A helical minibinder against an Hcp1 family effector

The starting design was an 87-residue minibinder that laid two helices against its target, an Hcp1 family type VI secretion system effector. All structures here were computed, and every effect on binding is a prediction drawn from them, not a measurement.

Target sequence: MSNPAYLWLTDENDSPIIGSCLMPTRTGSIELRAVNHHVWLPTDNNTGKLTGTRLHTPVKIQKEFDRTTPLLFRALCEGRTLRSATLKMYRINEAGLEVEYFNIAMANIKITAITPNLHPAGMTSTHLEDIDFRYETITWIYTEGNIMYRDSWNDRCCAW

Starting binder sequence: HHLSEAELQRERRMRQEFEQMWADMQQLKVEYQQKLRQYEQRFAEIGMGGASEEELRRYRQLKQGFKGFLAYMPEFKQVLDWYRANF

In silico complex, binder last:
Amino acid sequence: MSNPAYLWLTDENDSPIIGSCLMPTRTGSIELRAVNHHVWLPTDNNTGKLTGTRLHTPVKIQKEFDRTTPLLFRALCEGRTLRSATLKMYRINEAGLEVEYFNIAMANIKITAITPNLHPAGMTSTHLEDIDFRYETITWIYTEGNIMYRDSWNDRCCAW
Amino acid sequence: HHLSEAELQRERRMRQEFEQMWADMQQLKVEYQQKLRQYEQRFAEIGMGGASEEELRRYRQLKQGFKGFLAYMPEFKQVLDWYRANF
Repeated sequence: MSNPAYLWLTDENDSPIIGSCLMPTRTGSIELRAVNHHVWLPTDNNTGKLTGTRLHTPVKIQKEFDRTTPLLFRALCEGRTLRSATLKMYRINEAGLEVEYFNIAMANIKITAITPNLHPAGMTSTHLEDIDFRYETITWIYTEGNIMYRDSWNDRCCAW
Repeated sequence: HHLSEAELQRERRMRQEFEQMWADMQQLKVEYQQKLRQYEQRFAEIGMGGASEEELRRYRQLKQGFKGFLAYMPEFKQVLDWYRANF
């Protein structure tokens, strides 16, 4: 059993982009099948020495084709800046209830790629697509203890 | 048979949703073809050097995004064709 994850999007006017999820506490979200993301530090392959600051890559999500697909293509093709994208990840607690445990909040996002992920040997009822989000800012939130860290794609944070 | 009546109705509803999504994508295709033709006609009239940097950036972005959209459409159509054949 995989931990459920859901995405909440708003458009350039901070109005909700309504996903297809009908679950009562998560209605209007986009149910996620996968999330992939990395932030990395360049190093010299010969010495192991750091050669730069951290580099961000887009957050990649996987979702089923749905009524948001044409809307997301419009955002991609027109270069629209979505105001927010919030990923909420759930786990089952000791009382058997689903609770949020890890969130990723992004602001000022461009969609940079939409890729069909239809595996020829897979079930055709699995109609998946990958969406790449290039964010301006990102916050990771572990809910137990309210442990969080915020960062930016273009962080030229000089200690002045 | 292998699917219940409730399951069959859910799959037929999914087919209807994919039909609507395909129609939406076809309309978007027409819209963007027209927008690209308008840009290209304008650039032919004024020369590429007459266009602002913002205008050129929007054109390149639309052209790149539309190329990906066109490559995506056959993959979507394959899913729709499966639904059309089965439900």

The binder's first helix ran from Phe18 and Met21, beside target Phe65, past target Pro70, to Glu31 and Lys35, which formed salt bridges with target Arg74 and Glu78, respectively. From the second helix, Leu62 met target Cys77, Phe69 met target Phe73, and Tyr72 and Phe76 lay against the largely hydrophobic surface around target Phe65. This was the initial working design.

1. E31Y was predicted to diminish binding. Binder Glu31 had paired with target Arg74 while lying near the like-charged target Glu78. The variant could not be placed reliably, but losing the attraction probably cost more than relieving the repulsion gained.

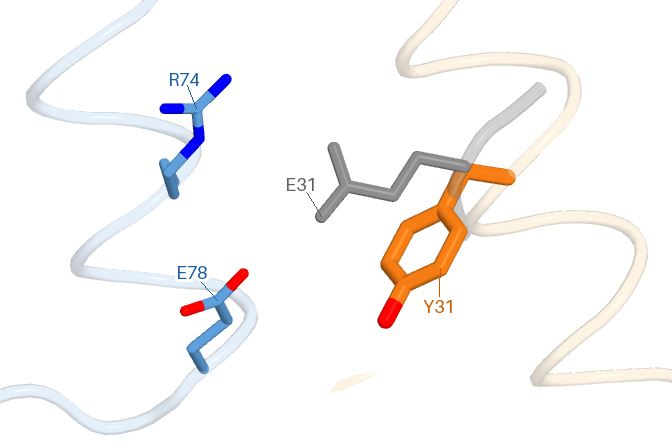
E31Y beside target Arg74 and Glu78, with the old side chain gray, the new one orange and target residues blue. Here and below, any dashes link polar atoms that lie close in one sampled model; only those that persist from model to model count as bonds in the text.

2. Q20I was predicted to be tolerated, with binding essentially unchanged. Binder Gln20 had only grazed target Arg67, whereas isoleucine rested against it. The added contact brought no evident benefit, and the mutation was not kept.

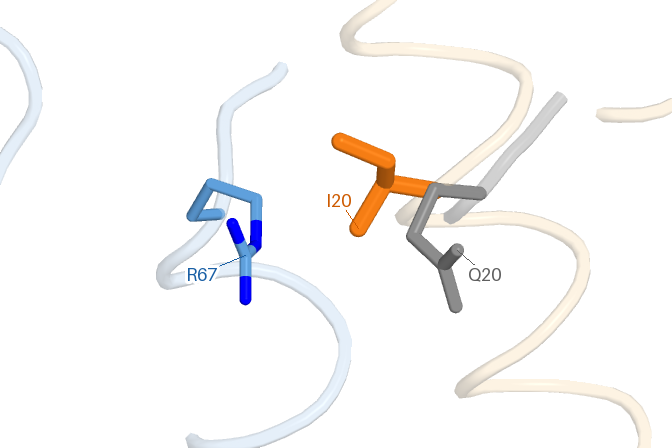
Q20I beside target Arg67.

3. With D24L/L62R/Y72I, the modelled interaction got much weaker. Binder Asp24 had touched target Pro70, and Leu62 target Cys77. Binder Tyr72 had sat among target Phe65, Thr69, Phe73, Ile114 and Pro116, hydrogen-bonding to Glu129. Isoleucine may have underfilled that site, but the variant's placement was uncertain and no mutation was isolated.

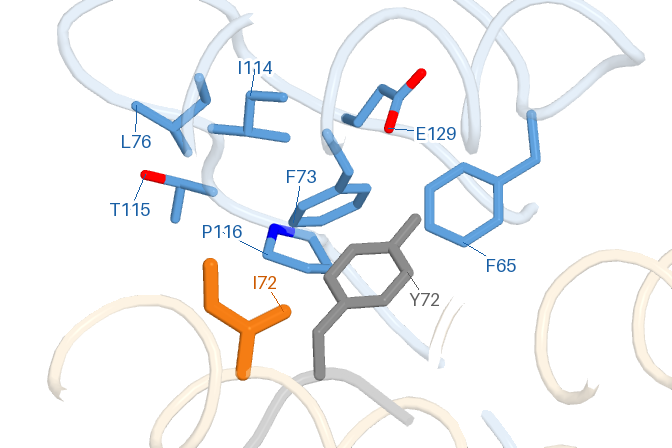
Y72I among target residues including Phe65, Phe73, Ile114 and Glu129.

4. E31A was predicted to be severely damaging. Alanine could not form the salt bridge to target Arg74, and no dependable binding arrangement emerged. Together with E31Y, this suggested that the carboxylate mattered, with tyrosine's bulk perhaps offering partial compensation that alanine could not.

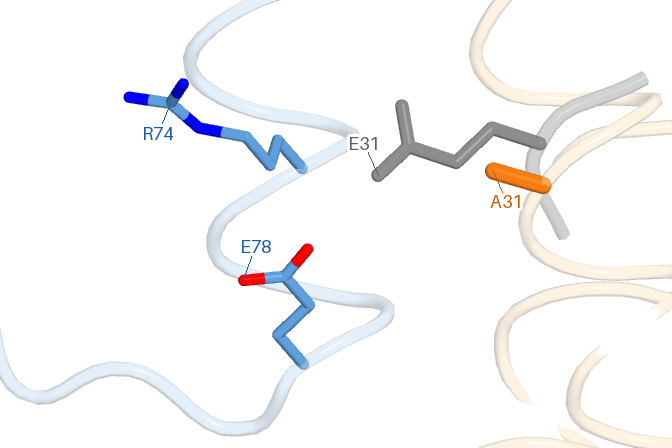
E31A with target Arg74 and Glu78.

5. The F18L/Y32M/L70K variant was predicted to bind more weakly. Binder Phe18 had met target Phe65 and His127, while binder Tyr32 had lain against target Cys77 and hydrogen-bonded to Glu78. Binder Leu70 had no consistent target partner. The new complex was too uncertain to show which change was responsible.

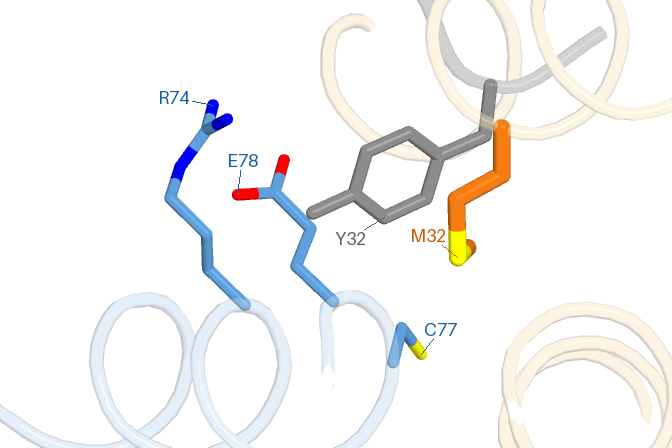
Y32M near target Arg74, Cys77 and Glu78.

6. F18Y/L62F/F66V was predicted to be damaging. It added a hydroxyl beside target Phe65 and His127, enlarged binder Leu62 next to target Cys77, and shrank binder Phe66, which had brushed the same cysteine. A poorer fit was plausible, although the new contacts could not be established.

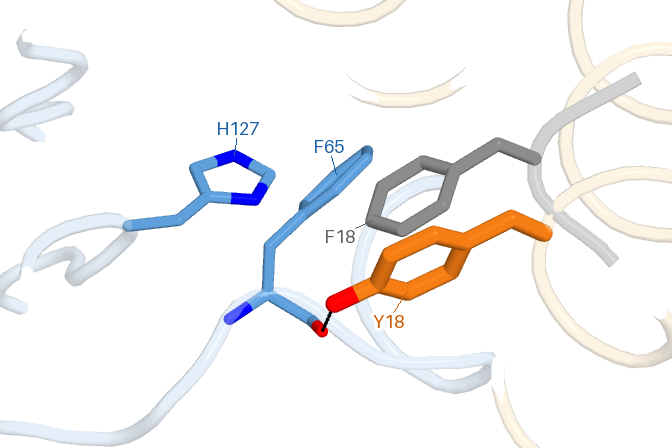
F18Y with target Phe65 and His127.

7. L28H was predicted to diminish binding sharply. Binder Leu28 had only lightly touched target Pro70, Phe73 and Arg74, yet the variant had no convincing placement. Histidine's polar, rigid ring probably suited this largely nonpolar spot poorly, so light contact did not mean a position was free to change.

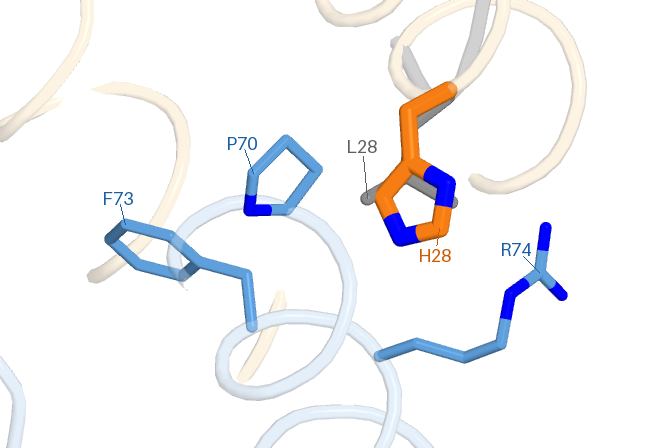
L28H overlaid on the working design's pose, with target Pro70, Phe73 and Arg74.

8. F76H made the modelled interaction far weaker. Binder Phe76 had rested against target Phe65, one hydrophobic ring on another. The variant's geometry was unresolved, but histidine is smaller and costlier to remove from water, which could explain the loss.

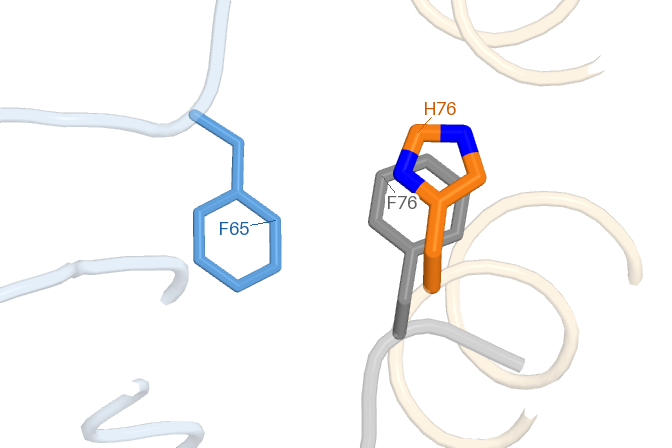
F76H beside target Phe65.

9. M14K was predicted to boost binding and entered the working design. Binder Met14 had lacked a steady partner, whereas lysine formed a salt bridge with target Glu64. Binder Phe18 also lost its contact with target His127. The gain may have come from the charge pair or from placing a more polar residue near the acidic side chain.

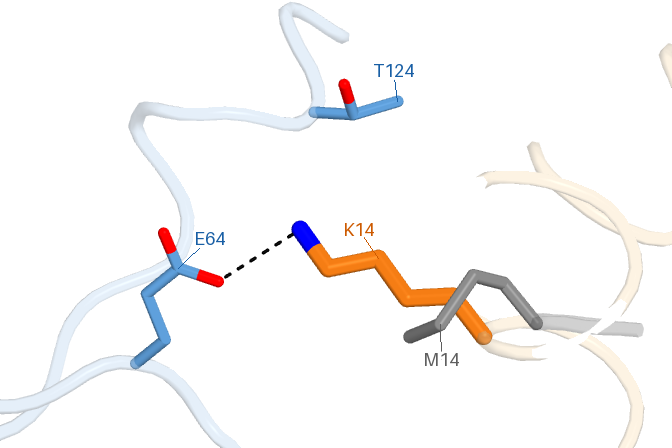
M14K with target Glu64 and Thr124.

10. E11F/Y72D/E75G was predicted to be highly damaging. Binder Glu11 had made no steady contact, and Glu75 had leaned on target Pro116 and Leu118. Aspartate introduced a charge where binder Tyr72 had occupied a hydrophobic site, while glycine may have loosened the second helix. Either could have contributed, but no reliable complex was obtained.

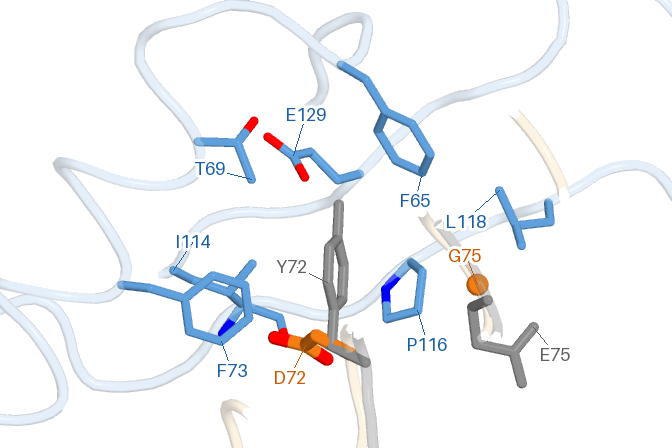
Y72D/E75G overlaid on the working design's pose, near target Phe65, Phe73, Pro116 and Leu118.

11. The E17N/L62V/Y72E variant was predicted to bind far more weakly. Binder Glu17 had skimmed target Ser20 and Arg67, and Leu62 had contacted target Cys77. The new arrangement was uncertain. Glutamate at binder position 72 was a reasonable suspect, since it would face both nonpolar side chains and the negative charge of target Glu129.

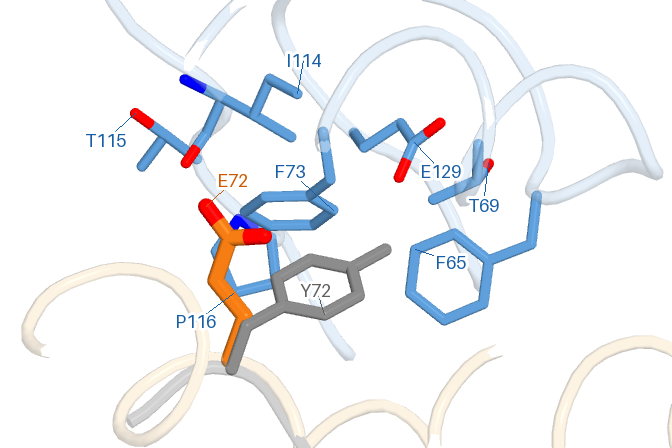
Y72E overlaid on the working design's pose, near target Phe65, Phe73, Ile114 and Glu129.

12. K14Q was predicted to be neutral, and the working design kept Lys14. Glutamine gave up the salt bridge to target Glu64 without finding another stable contact. The bridge alone therefore seemed unlikely to explain the advantage of M14K, and replacing methionine with a polar residue may have mattered more.

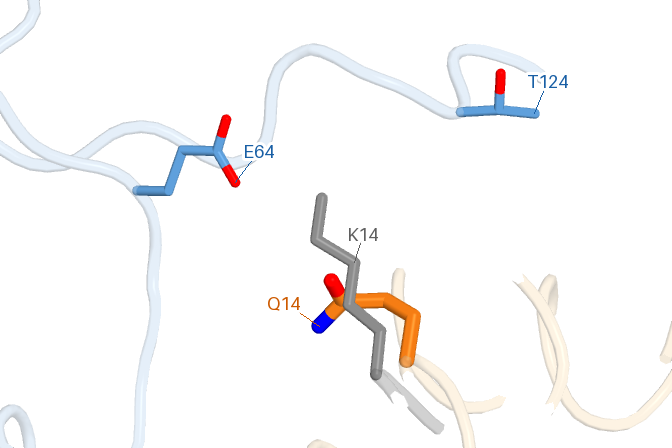
K14Q with target Glu64 and Thr124.

13. F18L/Y32L/E75V was predicted to be advantageous and was carried forward. Binder Leu18 lost contact with target Phe65, Leu32 kept target Cys77 but lost the hydrogen bond to Glu78, and Val75 retained target Pro116 and Leu118. Elsewhere, binder Asp24 gained a salt bridge to target Arg67, Leu28 settled against target Pro70 and Phe73, and Glu31 no longer lay close to target Glu78. The first helix may have seated better, though no single mutation could be credited. F18L had also appeared in variant 5, so its companions evidently mattered.

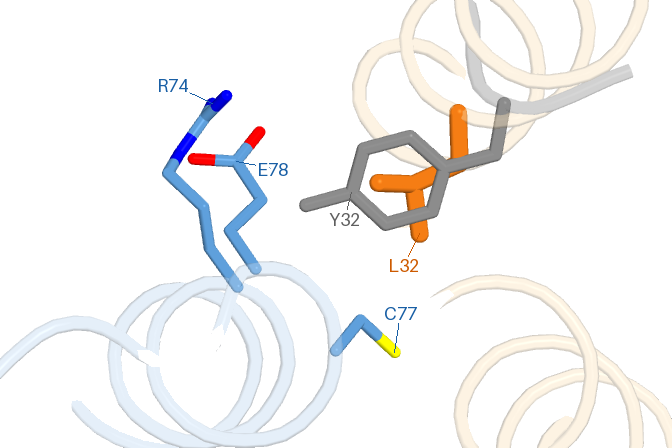
Y32L near target Arg74, Cys77 and Glu78.

14. With L28Y/Y72R/Q78S, the modelled interaction weakened greatly. Binder Leu28 had fitted against target Pro70, Phe73 and Arg74, while Gln78 had scarcely reached target Leu118. Tyrosine may have crowded the former site, and arginine would bring a charge into the hydrophobic surroundings of binder position 72. Without a trustworthy placement, these explanations remained tentative.

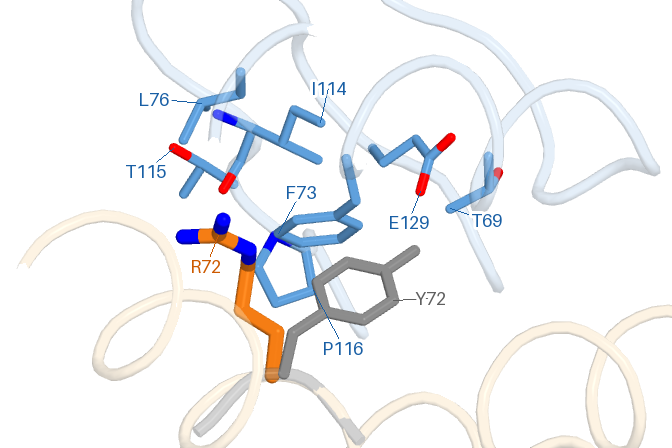
Y72R overlaid on the working design's pose, near target Phe73, Ile114, Pro116 and Glu129.

15. The E5P/M21A/Y72F variant was predicted to bind more tightly and became the working design. Binder Phe72 kept tyrosine's neighbours and touched target Glu129 without the hydrogen bond, suggesting that the ring mattered more than the hydroxyl. Binder Ala21 met target Pro70 in place of methionine's contacts with Phe65, Asp66 and Arg67, while binder position 5 remained without a partner. Binder Leu18 and Val75 both reached target Phe65, and binder Glu17 hydrogen-bonded to target Ser20. The smaller side chains may have allowed a closer fit, but their effects were not separated.

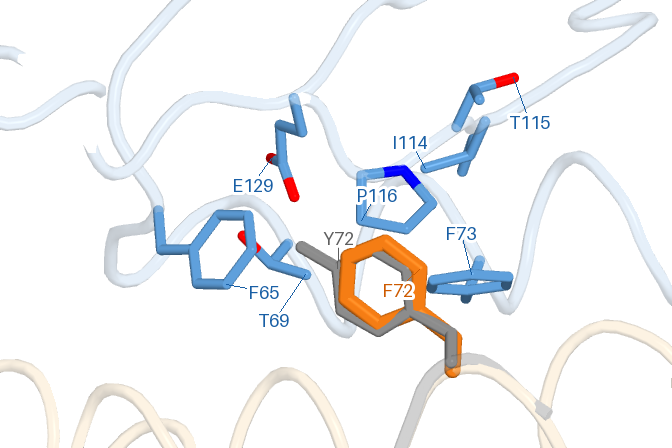
Y72F among target residues including Phe65, Phe73, Ile114 and Glu129.

16. E11L/R58K/W82E was predicted to be tolerated without gain and was not adopted. Binder position 11 lost its contact with target Thr124, and position 58 had no partner before or after. Binder Trp82 had covered target Gly122 and Thr124, whereas glutamate kept Thr124 and hydrogen-bonded to target Ser125, including its backbone. Binder Asn86 gained target Met123, while Met25 lost target Thr69. These gains and losses may have cancelled.

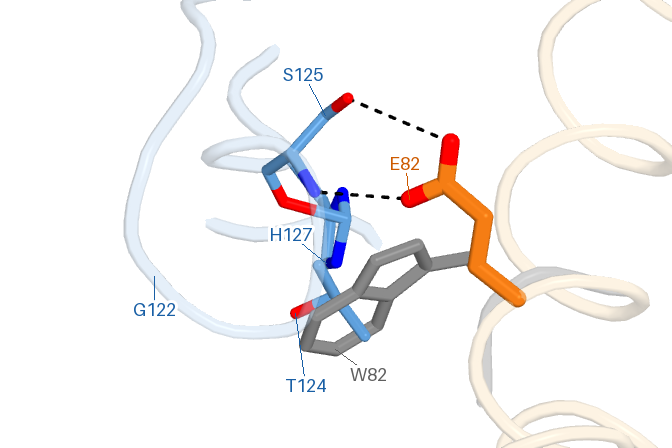
W82E with target Gly122, Thr124, Ser125 and His127.

17. F69P was predicted to diminish binding drastically. The contacts did not explain this: proline still met target Phe73 and added Cys77, and binder Met25 also reached target Phe73. Proline lacks the backbone amide hydrogen that a helix uses, so it probably destabilized the binder's second helix.

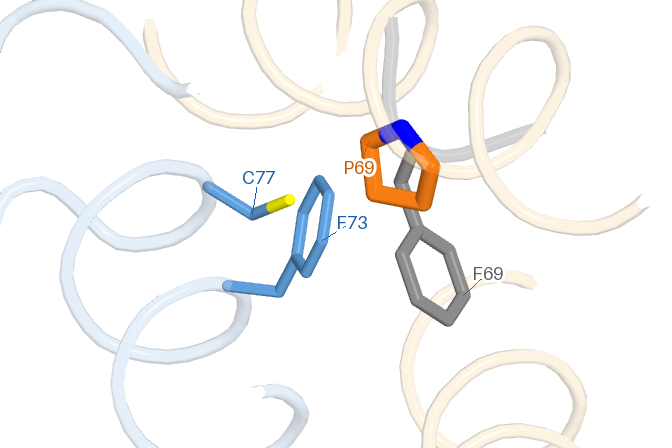
F69P beside target Phe73 and Cys77.

The best design overall was variant 15, which carried E5P/M14K/F18L/M21A/Y32L/Y72F/E75V relative to the start. It was predicted to bind far more tightly than the starting design, and its interface was modelled with confidence.

Final binder sequence: HHLSPAELQRERRKRQELEQAWADMQQLKVELQQKLRQYEQRFAEIGMGGASEEELRRYRQLKQGFKGFLAFMPVFKQVLDWYRANF

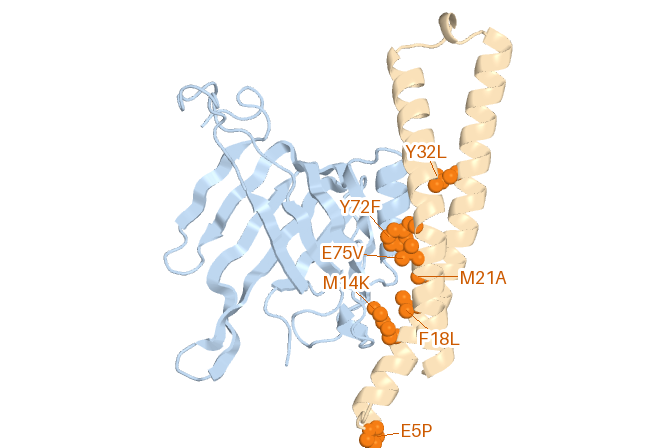
The final complex, with the target pale blue, the binder pale orange and side chains that differ from the start as orange spheres.

The predictions favored a hydrophobic binder face over target Phe65, Pro70 and Phe73. On the binder, single mutations supported nonpolar Leu28 and Phe76, an acidic Glu31 opposite target Arg74, and an unbroken helix at Phe69. Combined mutations pointed, less directly, to an uncharged aromatic ring at position 72 and compact nonpolar residues at 18, 21, 32 and 75. Binder Leu62 against target Cys77 and binder Lys35 against target Glu78 were retained, though neither was tested alone. At the margins, binder position 14 accepted lysine or glutamine, and positions 11, 20 and 82 appeared permissive. The predictions disfavored histidine at 28 or 76, loss of the carboxylate at 31, proline at 69, and every combination that put a charged or nonaromatic residue at 72.